# Side-chain swaps in a minibinder against a Rap1a/Tai family immunity protein

The target was a Rap1a/Tai family immunity protein from Methylomonas, possibly a single domain of it.

Target sequence: MMKFLTKLTKISCALIMSTIVLCECAYANANTPKINEDSVDLQAKIFLDEFVSSDSNTRKAARLYLLGVLDATEGRVWCGFKTLKTATLNEFIFEHMKKLEPTQLERRASVVIEESLKKSFPCREKP

Starting binder sequence: SEKERLLEFAKEAKETGSGRDPDVQRFISDTYMRLDYELLKEPDPKKKKIIRESREIIIEFREEL

Modelled complex:
Amino acid sequence: MMKFLTKLTKISCALIMSTIVLCECAYANANTPKINEDSVDLQAKIFLDEFVSSDSNTRKAARLYLLGVLDATEGRVWCGFKTLKTATLNEFIFEHMKKLEPTQLERRASVVIEESLKKSFPCREKP
Amino acid sequence: SEKERLLEFAKEAKETGSGRDPDVQRFISDTYMRLDYELLKEPDPKKKKIIRESREIIIEFREEL
């Protein structure tokens, strides 16, 4: 539980003129995760780098991306929500992706994630 | 250092019995994956040794749970 050292008072931003305060606000915004609302066709390498990031906001964005893929595909591509915890799924996906060749990491993250899940946790026979 | 912080975290978790806490388990898992990925990418052998030592602390702590 590391405290972020001081988000110095946001009141100062309201009181200060022009460029120095704007630069500091821009620097704070520059730490925004690469995964965002416009991340169409997200590359697997970008997903992997942020998925294990030490920055919690960056990591959360990747984990929510994964959750969307999991929810959209479970029961159709793979099965396991009843028995697998998300921490377990995270580690399986990480172990799969860290072994991929760099050219495979250029592929869409959701496709790579689905392939991993289908191999590791196939659905049982359907009726 | 991160090694020292991880040792203190492991000691506190053992003393309080909080190792089964979902937040503690998530921290362990997240820290393991990050360190493992950093180790894979680090070219400097001196820095690799430090990362490896921190990773070993997490592995040992996980095994004790």
């Amino acid at each position: 539980m590391m405290k972020f050292l001081t988000k110095l008072t946001k009141i100062s931003c309201a009181l200060i003129m022009s460029t120095i305060v704007l630069c500091e606000c821009a620097y704070a915004n520059a730490n925004t995760p690469k995964i965002n609302e416009d991340s169409v066709d997200l590359q697997a390498k970008i997903f992997l780098d942020e998925f294990v990031s030490s920055d919690s906001n960056t990591r959360k964005a990747a984990r929510l991306y994964l959750l969307g893929v999991l929810d959209a595909t479970e029961g159709r591509v793979w099965c396991g929500f009843k028995t697998l915890k998300t921490a377990t799924l995270n580690e399986f996906i990480f172990e799969h992706m860290k072994k991929l060749e760099p050219t495979q990491l250029e592929r869409r993250a959701s496709v790579v994630i689905e392939e991993s899940l289908k191999k590791s946790f196939p659905c049982r026979e359907k009726p | 250092s991160e090694k020292e912080r991880l040792l203190e975290f492991a000691k506190e978790a053992k003393e309080t019995g909080s190792g089964r806490d979902p937040d503690v388990q998530r921290f362990i898992s997240d820290t393991y994956m990050r360190l493992d990925y950093e180790l894979l990418k680090e070219p400097d052998p001196k820095k690799k040794k430090i990362i490896r030592e921190s990773r070993e602390i997490i592995i040992e702590f996980r095994e004790e749970l």

Every structure and binding outcome described here was computed, not measured.

## Ala10Val and Arg26Glu

Swapping Ala10Val and Arg26Glu into the starting binder strengthened the modelled interaction. On the binder's second helix, Arg26 had sat near target Arg63, pairing two positive charges. Glu26 made no steady contact, so any benefit probably came from relieving that repulsion. Binder Asp30 now packed against target Arg59, and binder Leu40 against target Lys98. Position 10, in the first helix, made no steady contact either way, but its share could not be separated. This variant became the incumbent, the design to beat.

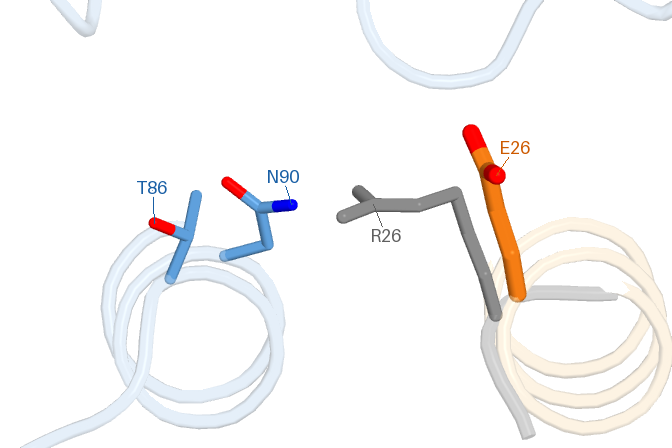
Arg26Glu is shown with target Thr86 and Asn90, with the old side chain in gray, the new one in orange and target residues in blue. Only one of the repeated predictions is pictured each time, with dashes for its possible hydrogen bonds; only those that persist from model to model count as bonds in the text.

## Met33Asp and Asp36Tyr

With Met33Asp and Asp36Tyr, the binder was far less likely to bind, by the model, and could not be placed with confidence. Both sites lay on the second helix. Met33 had rested against target Val52, Asn90, Glu91 and Phe94, while Asp36 had touched Phe94 and formed a salt bridge with target Lys98. A carboxylate among greasy groups and beside Glu91 could have been costly, as could losing the bridge. Neither swap was kept.

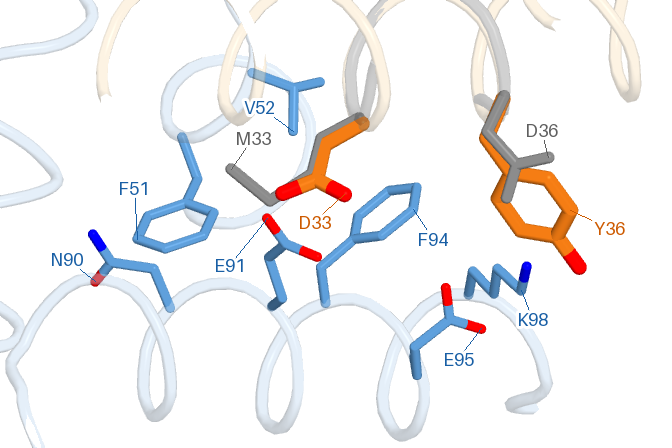
Met33Asp and Asp36Tyr are overlaid on the earlier pose, with target Val52, Glu91, Phe94 and Lys98.

## Met33Phe

Met33Phe alone made the modelled interaction much weaker and left no reliable pose. Phenylalanine is hydrophobic like methionine, so greasiness was evidently not enough. A flexible methionine can bend to fit among target Val52, Asn90, Glu91 and Phe94, which a broad, rigid ring probably could not. The incumbent stood.

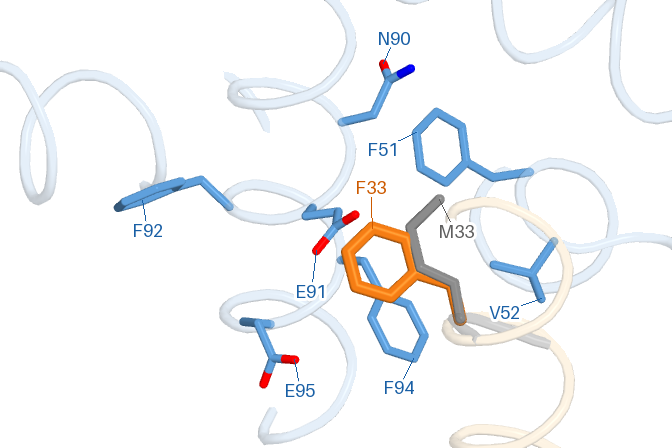
Met33Phe is superposed on the earlier pose among target Phe51, Val52, Asn90, Glu91 and Phe94.

## Lys3Arg and Arg55Glu

The variant carrying Lys3Arg and Arg55Glu was more likely to bind, by the model, and became the incumbent. These positions, in the binder's first and third helices, had no steady target contact before or after. Elsewhere, binder Tyr32 gained a hydrogen bond to target Glu95, and binder Arg34 lost its contact with target Val52. The effect was presumably indirect, and the contacts did not reveal which swap was responsible.

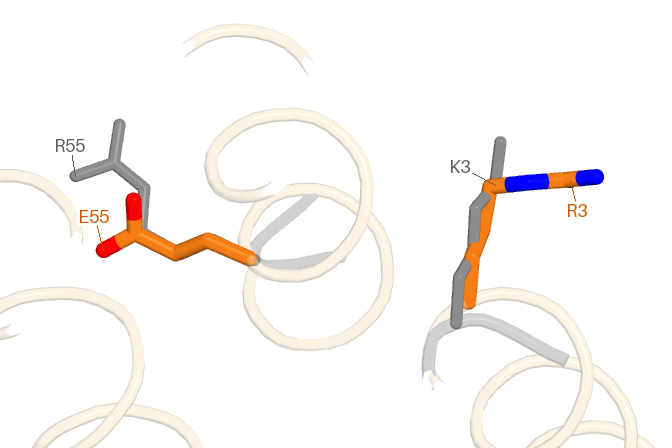
Lys3Arg and Arg55Glu are shown with no target residue near enough to draw.

## Asp36Leu and Leu40Ile

The modelled interaction weakened with Asp36Leu and Leu40Ile, one turn apart on the second helix. Leu36 still lay against target Phe94, and Ile40 against target Lys98, but the salt bridge from position 36 to Lys98 was gone. So was the hydrogen bond between binder Tyr32 and target Glu95. Losing these polar links may have outweighed the relief of removing Asp36's negative charge from beside Glu95. Both swaps were dropped.

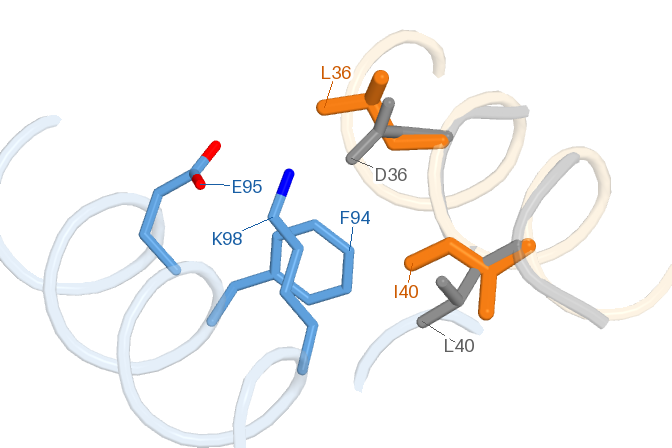
Asp36Leu and Leu40Ile appear with target Phe94, Glu95 and Lys98.

## Met33Val

Met33Val left the binder far less likely to bind, by the model. Valine kept the contacts with target Val52 and Phe94 but no longer reached Asn90 or Glu91. Binder Tyr32 also lost its bond to target Glu95, and binder Tyr37 its packing against target Asp49. Taken with the phenylalanine result, this suggested a site needing both reach and flexibility. Methionine stayed.

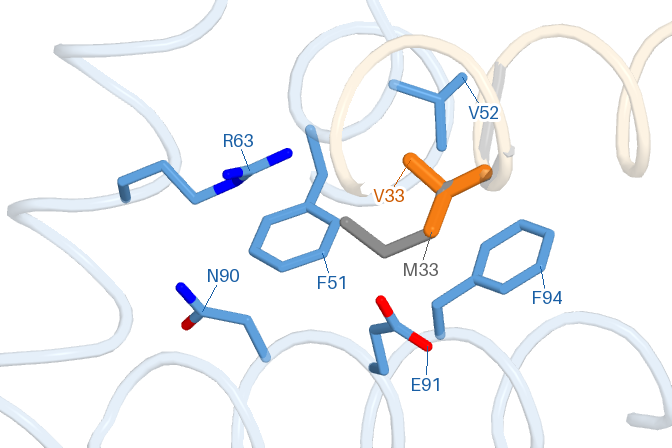
Met33Val is shown among target Val52, Asn90, Glu91 and Phe94.

## Asp30Arg

Reversing a charge on the second helix with Asp30Arg weakened the modelled interaction. Asp30 had formed salt bridges with target Arg59 and Arg63. Arg30 still leaned on Arg59, but now set one positive charge against another. Binder Glu26 picked up a bridge to Arg63, apparently too little to compensate, and the swap was discarded.

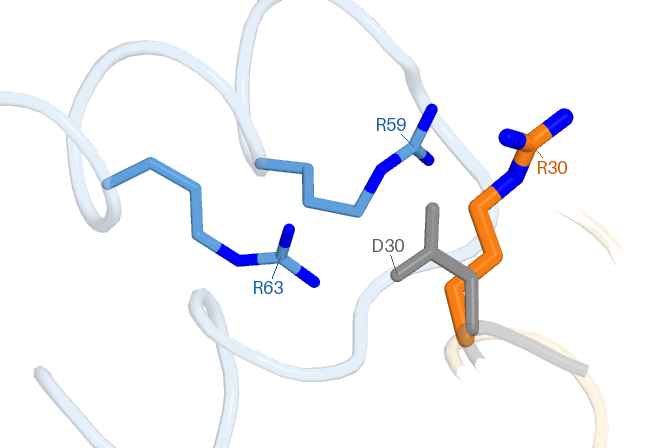
Asp30Arg is shown beside target Arg59 and Arg63.

## Arg34Glu and Asp36Tyr

Combining Arg34Glu with Asp36Tyr made binding much less likely, by the model, and the binder's position became uncertain. Arg34, on the second helix, had packed against Ser54 in a target loop, and Asp36 had bridged to target Lys98. Both variants containing Tyr36 had now lacked a dependable pose, hinting that a bulky ring fitted poorly beside target Phe94 and Lys98. Each had carried a second swap, however, so the blame remained unassigned. The incumbent was unchanged.

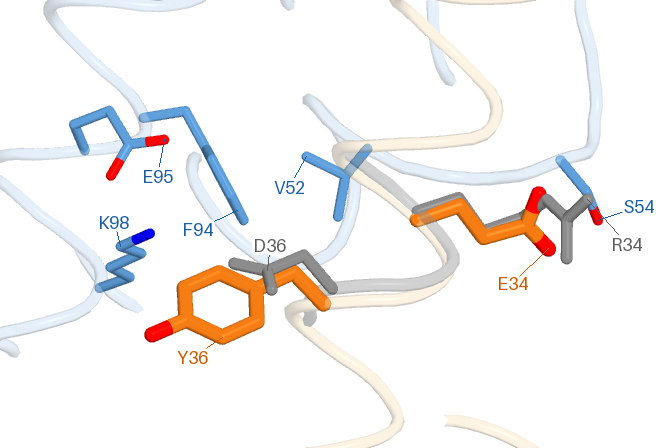
Arg34Glu and Asp36Tyr are drawn with target Val52, Ser54, Phe94 and Lys98.

## Arg62Met

Arg62Met gave a weaker modelled interaction and was not kept. Arg62 had reached from the binder's third helix to form a salt bridge with target Glu91. Methionine, long but uncharged, only grazed that glutamate, suggesting that length could not stand in for positive charge.

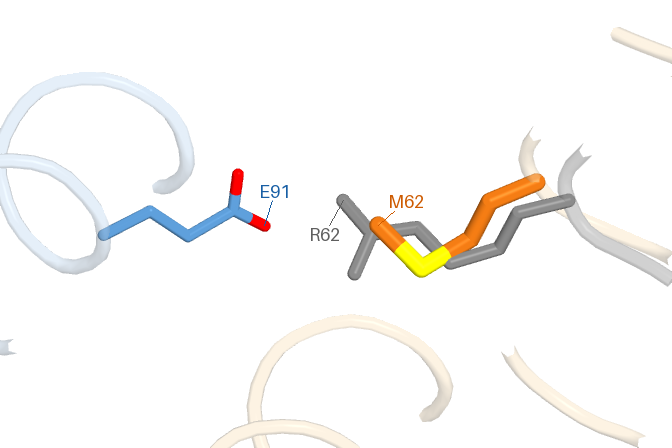
Arg62Met is shown next to target Glu91.

## Arg62Asn

The binder was also less likely to bind, by the model, with Arg62Asn. The short, neutral amide made no lasting contact with the target, and the bridge to target Glu91 was again lost. Polarity alone seemed no substitute for a long cationic side chain, and the incumbent retained arginine.

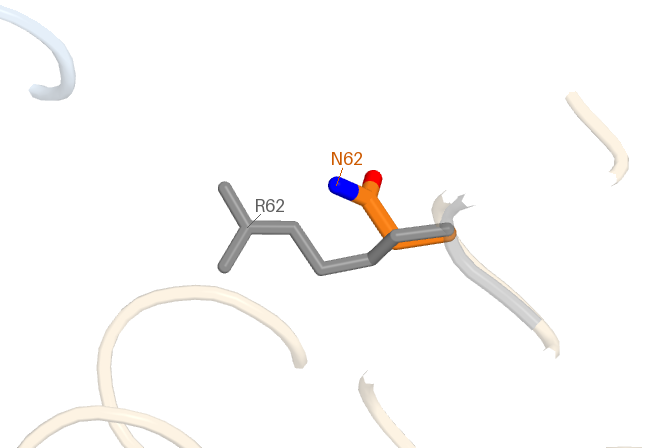
Arg62Asn is shown with the earlier binder laid onto the new pose and no target residue in range.

## Leu39Ala

Trimming a side chain on the second helix with Leu39Ala strengthened the modelled interaction. Neither leucine nor alanine steadily touched the target, but other contacts changed. Binder Tyr32 packed against target Phe94 and binder Lys41 formed a salt bridge with target Asp49, while binder Met33 lost touch with target Asn90. The smaller residue may have let the helix settle differently against the target. This variant became the incumbent.

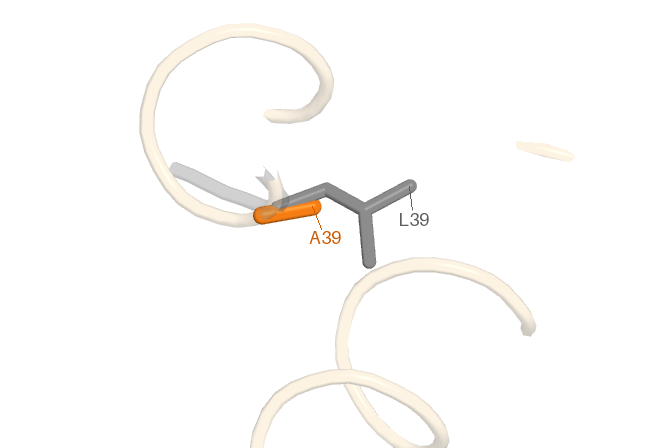
Leu39Ala is shown with no target residue close enough to include.

## Tyr32Lys and Arg34Tyr

Together, Tyr32Lys and Arg34Tyr made the binder less likely to bind, by the model. Tyr32 had laid its ring against target Phe94 and hydrogen-bonded to target Glu95, whereas Lys32 merely brushed Glu95 despite its complementary charge. Tyr34 kept the contact with target Ser54. The binder shifted, regaining the contact between its Met33 and target Asn90 but losing the bridge from its Lys41 to target Asp49. Loss of the ring at 32 was a plausible cause, though not an isolated one. Neither swap was retained.

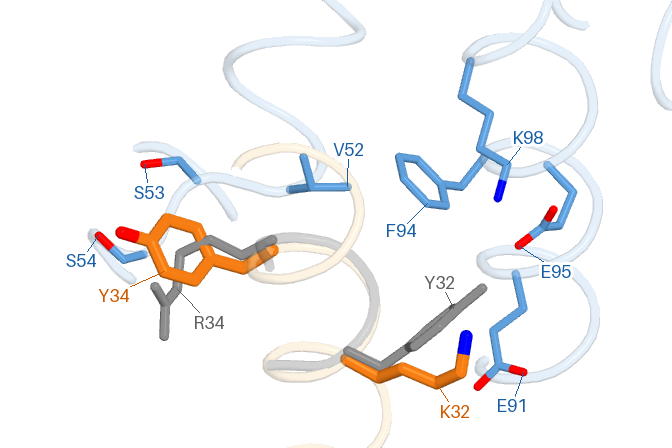
Tyr32Lys and Arg34Tyr appear with target Ser54, Phe94 and Glu95.

## Asp36Glu and Arg62Leu

Pairing Asp36Glu with Arg62Leu weakened the modelled interaction, so the incumbent stood. Glu36 preserved the packing on target Phe94 and the bridge to target Lys98, but Leu62 lost the bridge to target Glu91. Binder Tyr32 let go of Phe94 and Glu95, and binder Met33 traded target Val52 for Asn90, while binder Arg34 picked up Val52. The earlier single swaps at 62 made the missing arginine a likely contributor, leaving the effect of Glu36 unresolved.

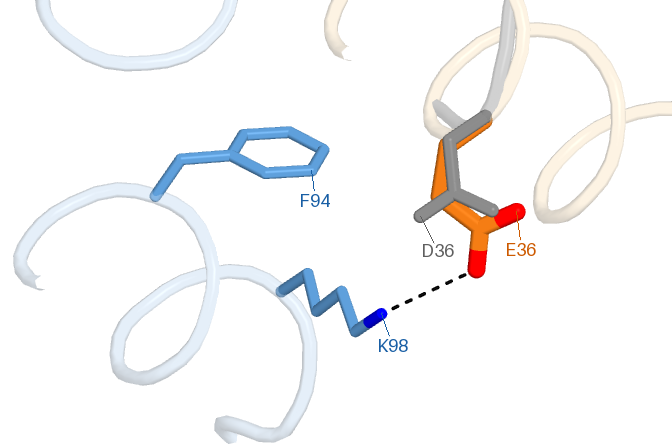
Asp36Glu is shown with target Phe94 and Lys98.

## Ser29Thr and Leu40Tyr

The modelled interaction became much weaker with Ser29Thr and Leu40Tyr, both on the second helix. Ser29 had hydrogen-bonded to target Glu91, but Thr29 packed against target Ala87 instead. Tyr40 still rested on target Lys98. Binder Tyr32 moved its packing from target Phe94 to Glu91, and binder Met33 exchanged Glu91 for Asn90. Threonine's extra methyl group may have misdirected its hydroxyl, although the larger residue at 40 could also have disturbed the fit. Both were discarded.

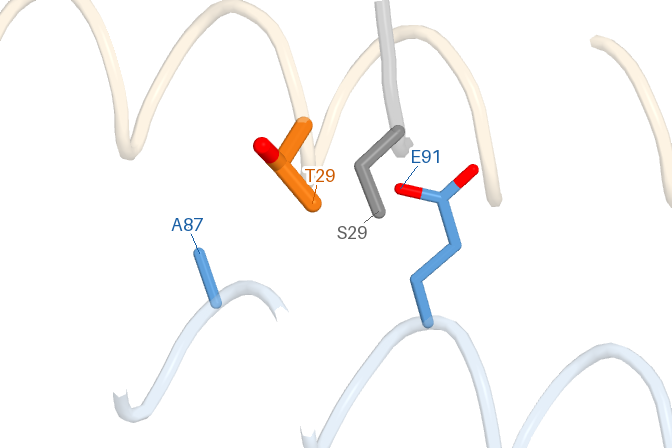
Ser29Thr is shown beside target Ala87 and Glu91.

## Arg34Tyr and Tyr37His

A variant with Arg34Tyr and Tyr37His was less likely to bind, by the model, and was set aside. On the second helix, His37 reproduced tyrosine's packing against target Leu48, Val52 and Phe94 and its hydrogen bond to target Asp49. Tyr34 touched target Ser53 as well as Ser54, and binder Met33 regained target Asn90. These contacts did not explain the decline. The smaller, more polar histidine may have covered the hydrophobic patch less well, or Tyr34 may have mattered, since the pose shifted in both variants containing it.

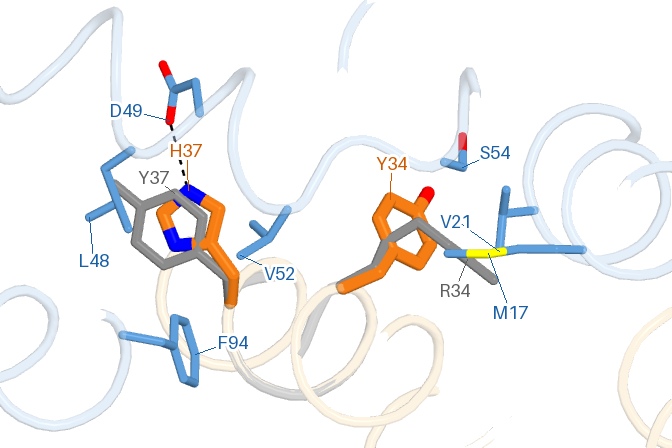
Arg34Tyr and Tyr37His are shown with target Leu48, Asp49, Val52, Ser54 and Phe94, with the earlier binder laid onto the new pose.

## Leu40Asn

Leu40Asn weakened the modelled interaction. Leucine had packed against target Lys98, whose side chain offers a hydrocarbon stem beneath its charged tip. The more polar asparagine hardly met it, and binder Tyr32 lost its packing on target Phe94. Nonpolar contact seemed useful here, so leucine stayed.

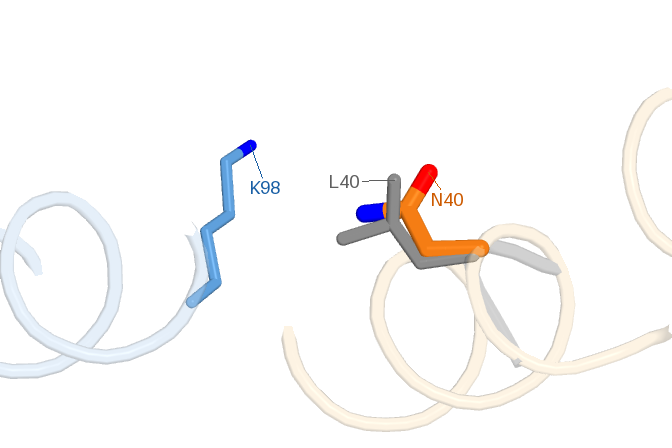
Leu40Asn is shown next to target Lys98.

## Tyr32Leu

With Tyr32Leu, the binder was far less likely to bind, by the model. Leucine kept neither the packing on target Phe94 nor the hydrogen bond to target Glu95. The pose moved, separating binder Met33 from target Val52 and binder Lys41 from target Asp49. Since lysine had not reproduced these contacts either, tyrosine's combination of ring and hydroxyl probably helped hold the helix in place. The swap was dropped.

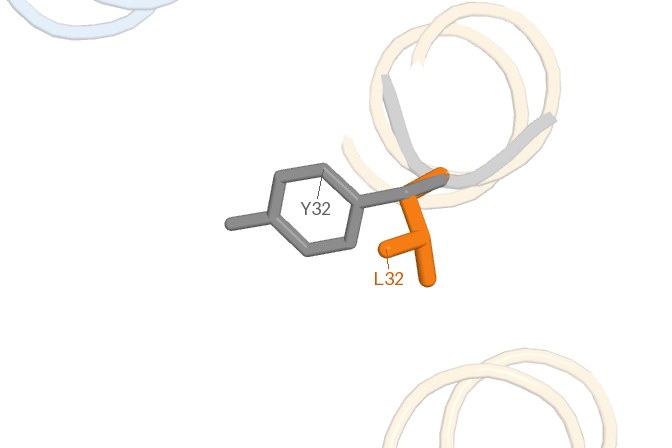
Tyr32Leu is shown with the earlier binder superposed on the new pose and no target residue near enough to draw.

## Asp36Asn and Tyr37Trp

Asp36Asn with Tyr37Trp left the modelled interaction about as strong as before, and the incumbent remained. Asn36 kept touching target Phe94, replaced the salt bridge to target Lys98 with a hydrogen bond, and put no negative charge beside target Glu95. Trp37 retained tyrosine's contacts with target Leu48, Val52, Phe94 and Asp49 and also reached Lys98. Binder Arg34 gained target Val52. Both swaps may have been neutral, or one may have offset the other.

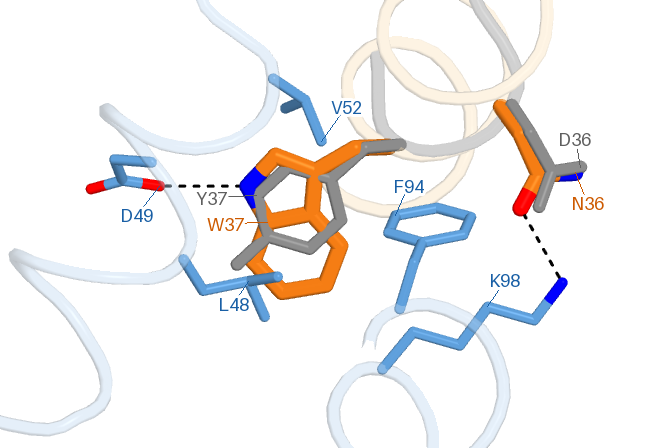
Asp36Asn and Tyr37Trp appear with target Leu48, Asp49, Val52, Phe94 and Lys98.

## The resulting design

The best design was the incumbent established by Leu39Ala, which also carried Lys3Arg, Ala10Val, Arg26Glu and Arg55Glu. By the model, it was far more likely to bind than the starting binder, and its interface was predicted with confidence. None of the five new side chains steadily touched the target, so the gains seemed to come from relieved repulsion and better seating of residues already present.

Final binder sequence: SERERLLEFVKEAKETGSGRDPDVQEFISDTYMRLDYEALKEPDPKKKKIIRESEEIIIEFREEL

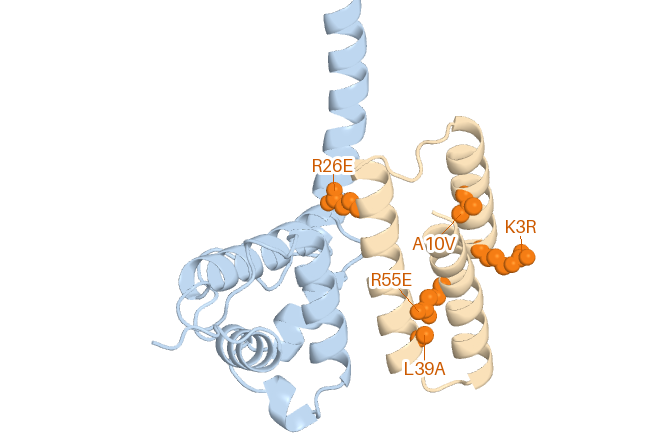
The whole final complex is shown with the target in pale blue, the binder in pale orange and the side chains that differ from the start as orange spheres.

## What this target wants from a binder

The predictions favored a helix presenting three large side chains around target Phe94. Binder position 33 called for flexible methionine, which also reached target Val52 and Glu91. Position 32 suited tyrosine, with its hydrogen bond to target Glu95. Position 37 suited an aromatic residue covering target Leu48 and Val52 and bonding to Asp49: tyrosine, or perhaps tryptophan alongside Asn36.

Around this core, the predictions favored complementary polar groups. Binder Asp30 paired with target Arg59 and Arg63, binder Ser29 and Arg62 with target Glu91, and binder Lys41 with target Asp49. Target Lys98 was best met by a small polar partner at 36 and leucine at 40. The support was firmest for Asp30, Tyr32, Met33, Leu40 and Arg62, each of which was swapped on its own.

The predictions disfavored positive charge facing the target's arginines, a rigid ring or short side chain at 33, loss of the tyrosine at 32, and a neutral residue at 62. Tyrosine at 34, 36 or 40 and threonine at 29 were also suspect, though seen only alongside other swaps. Positions outside the interface were worth varying, as alanine at 39 showed, provided the contacting side chains were preserved.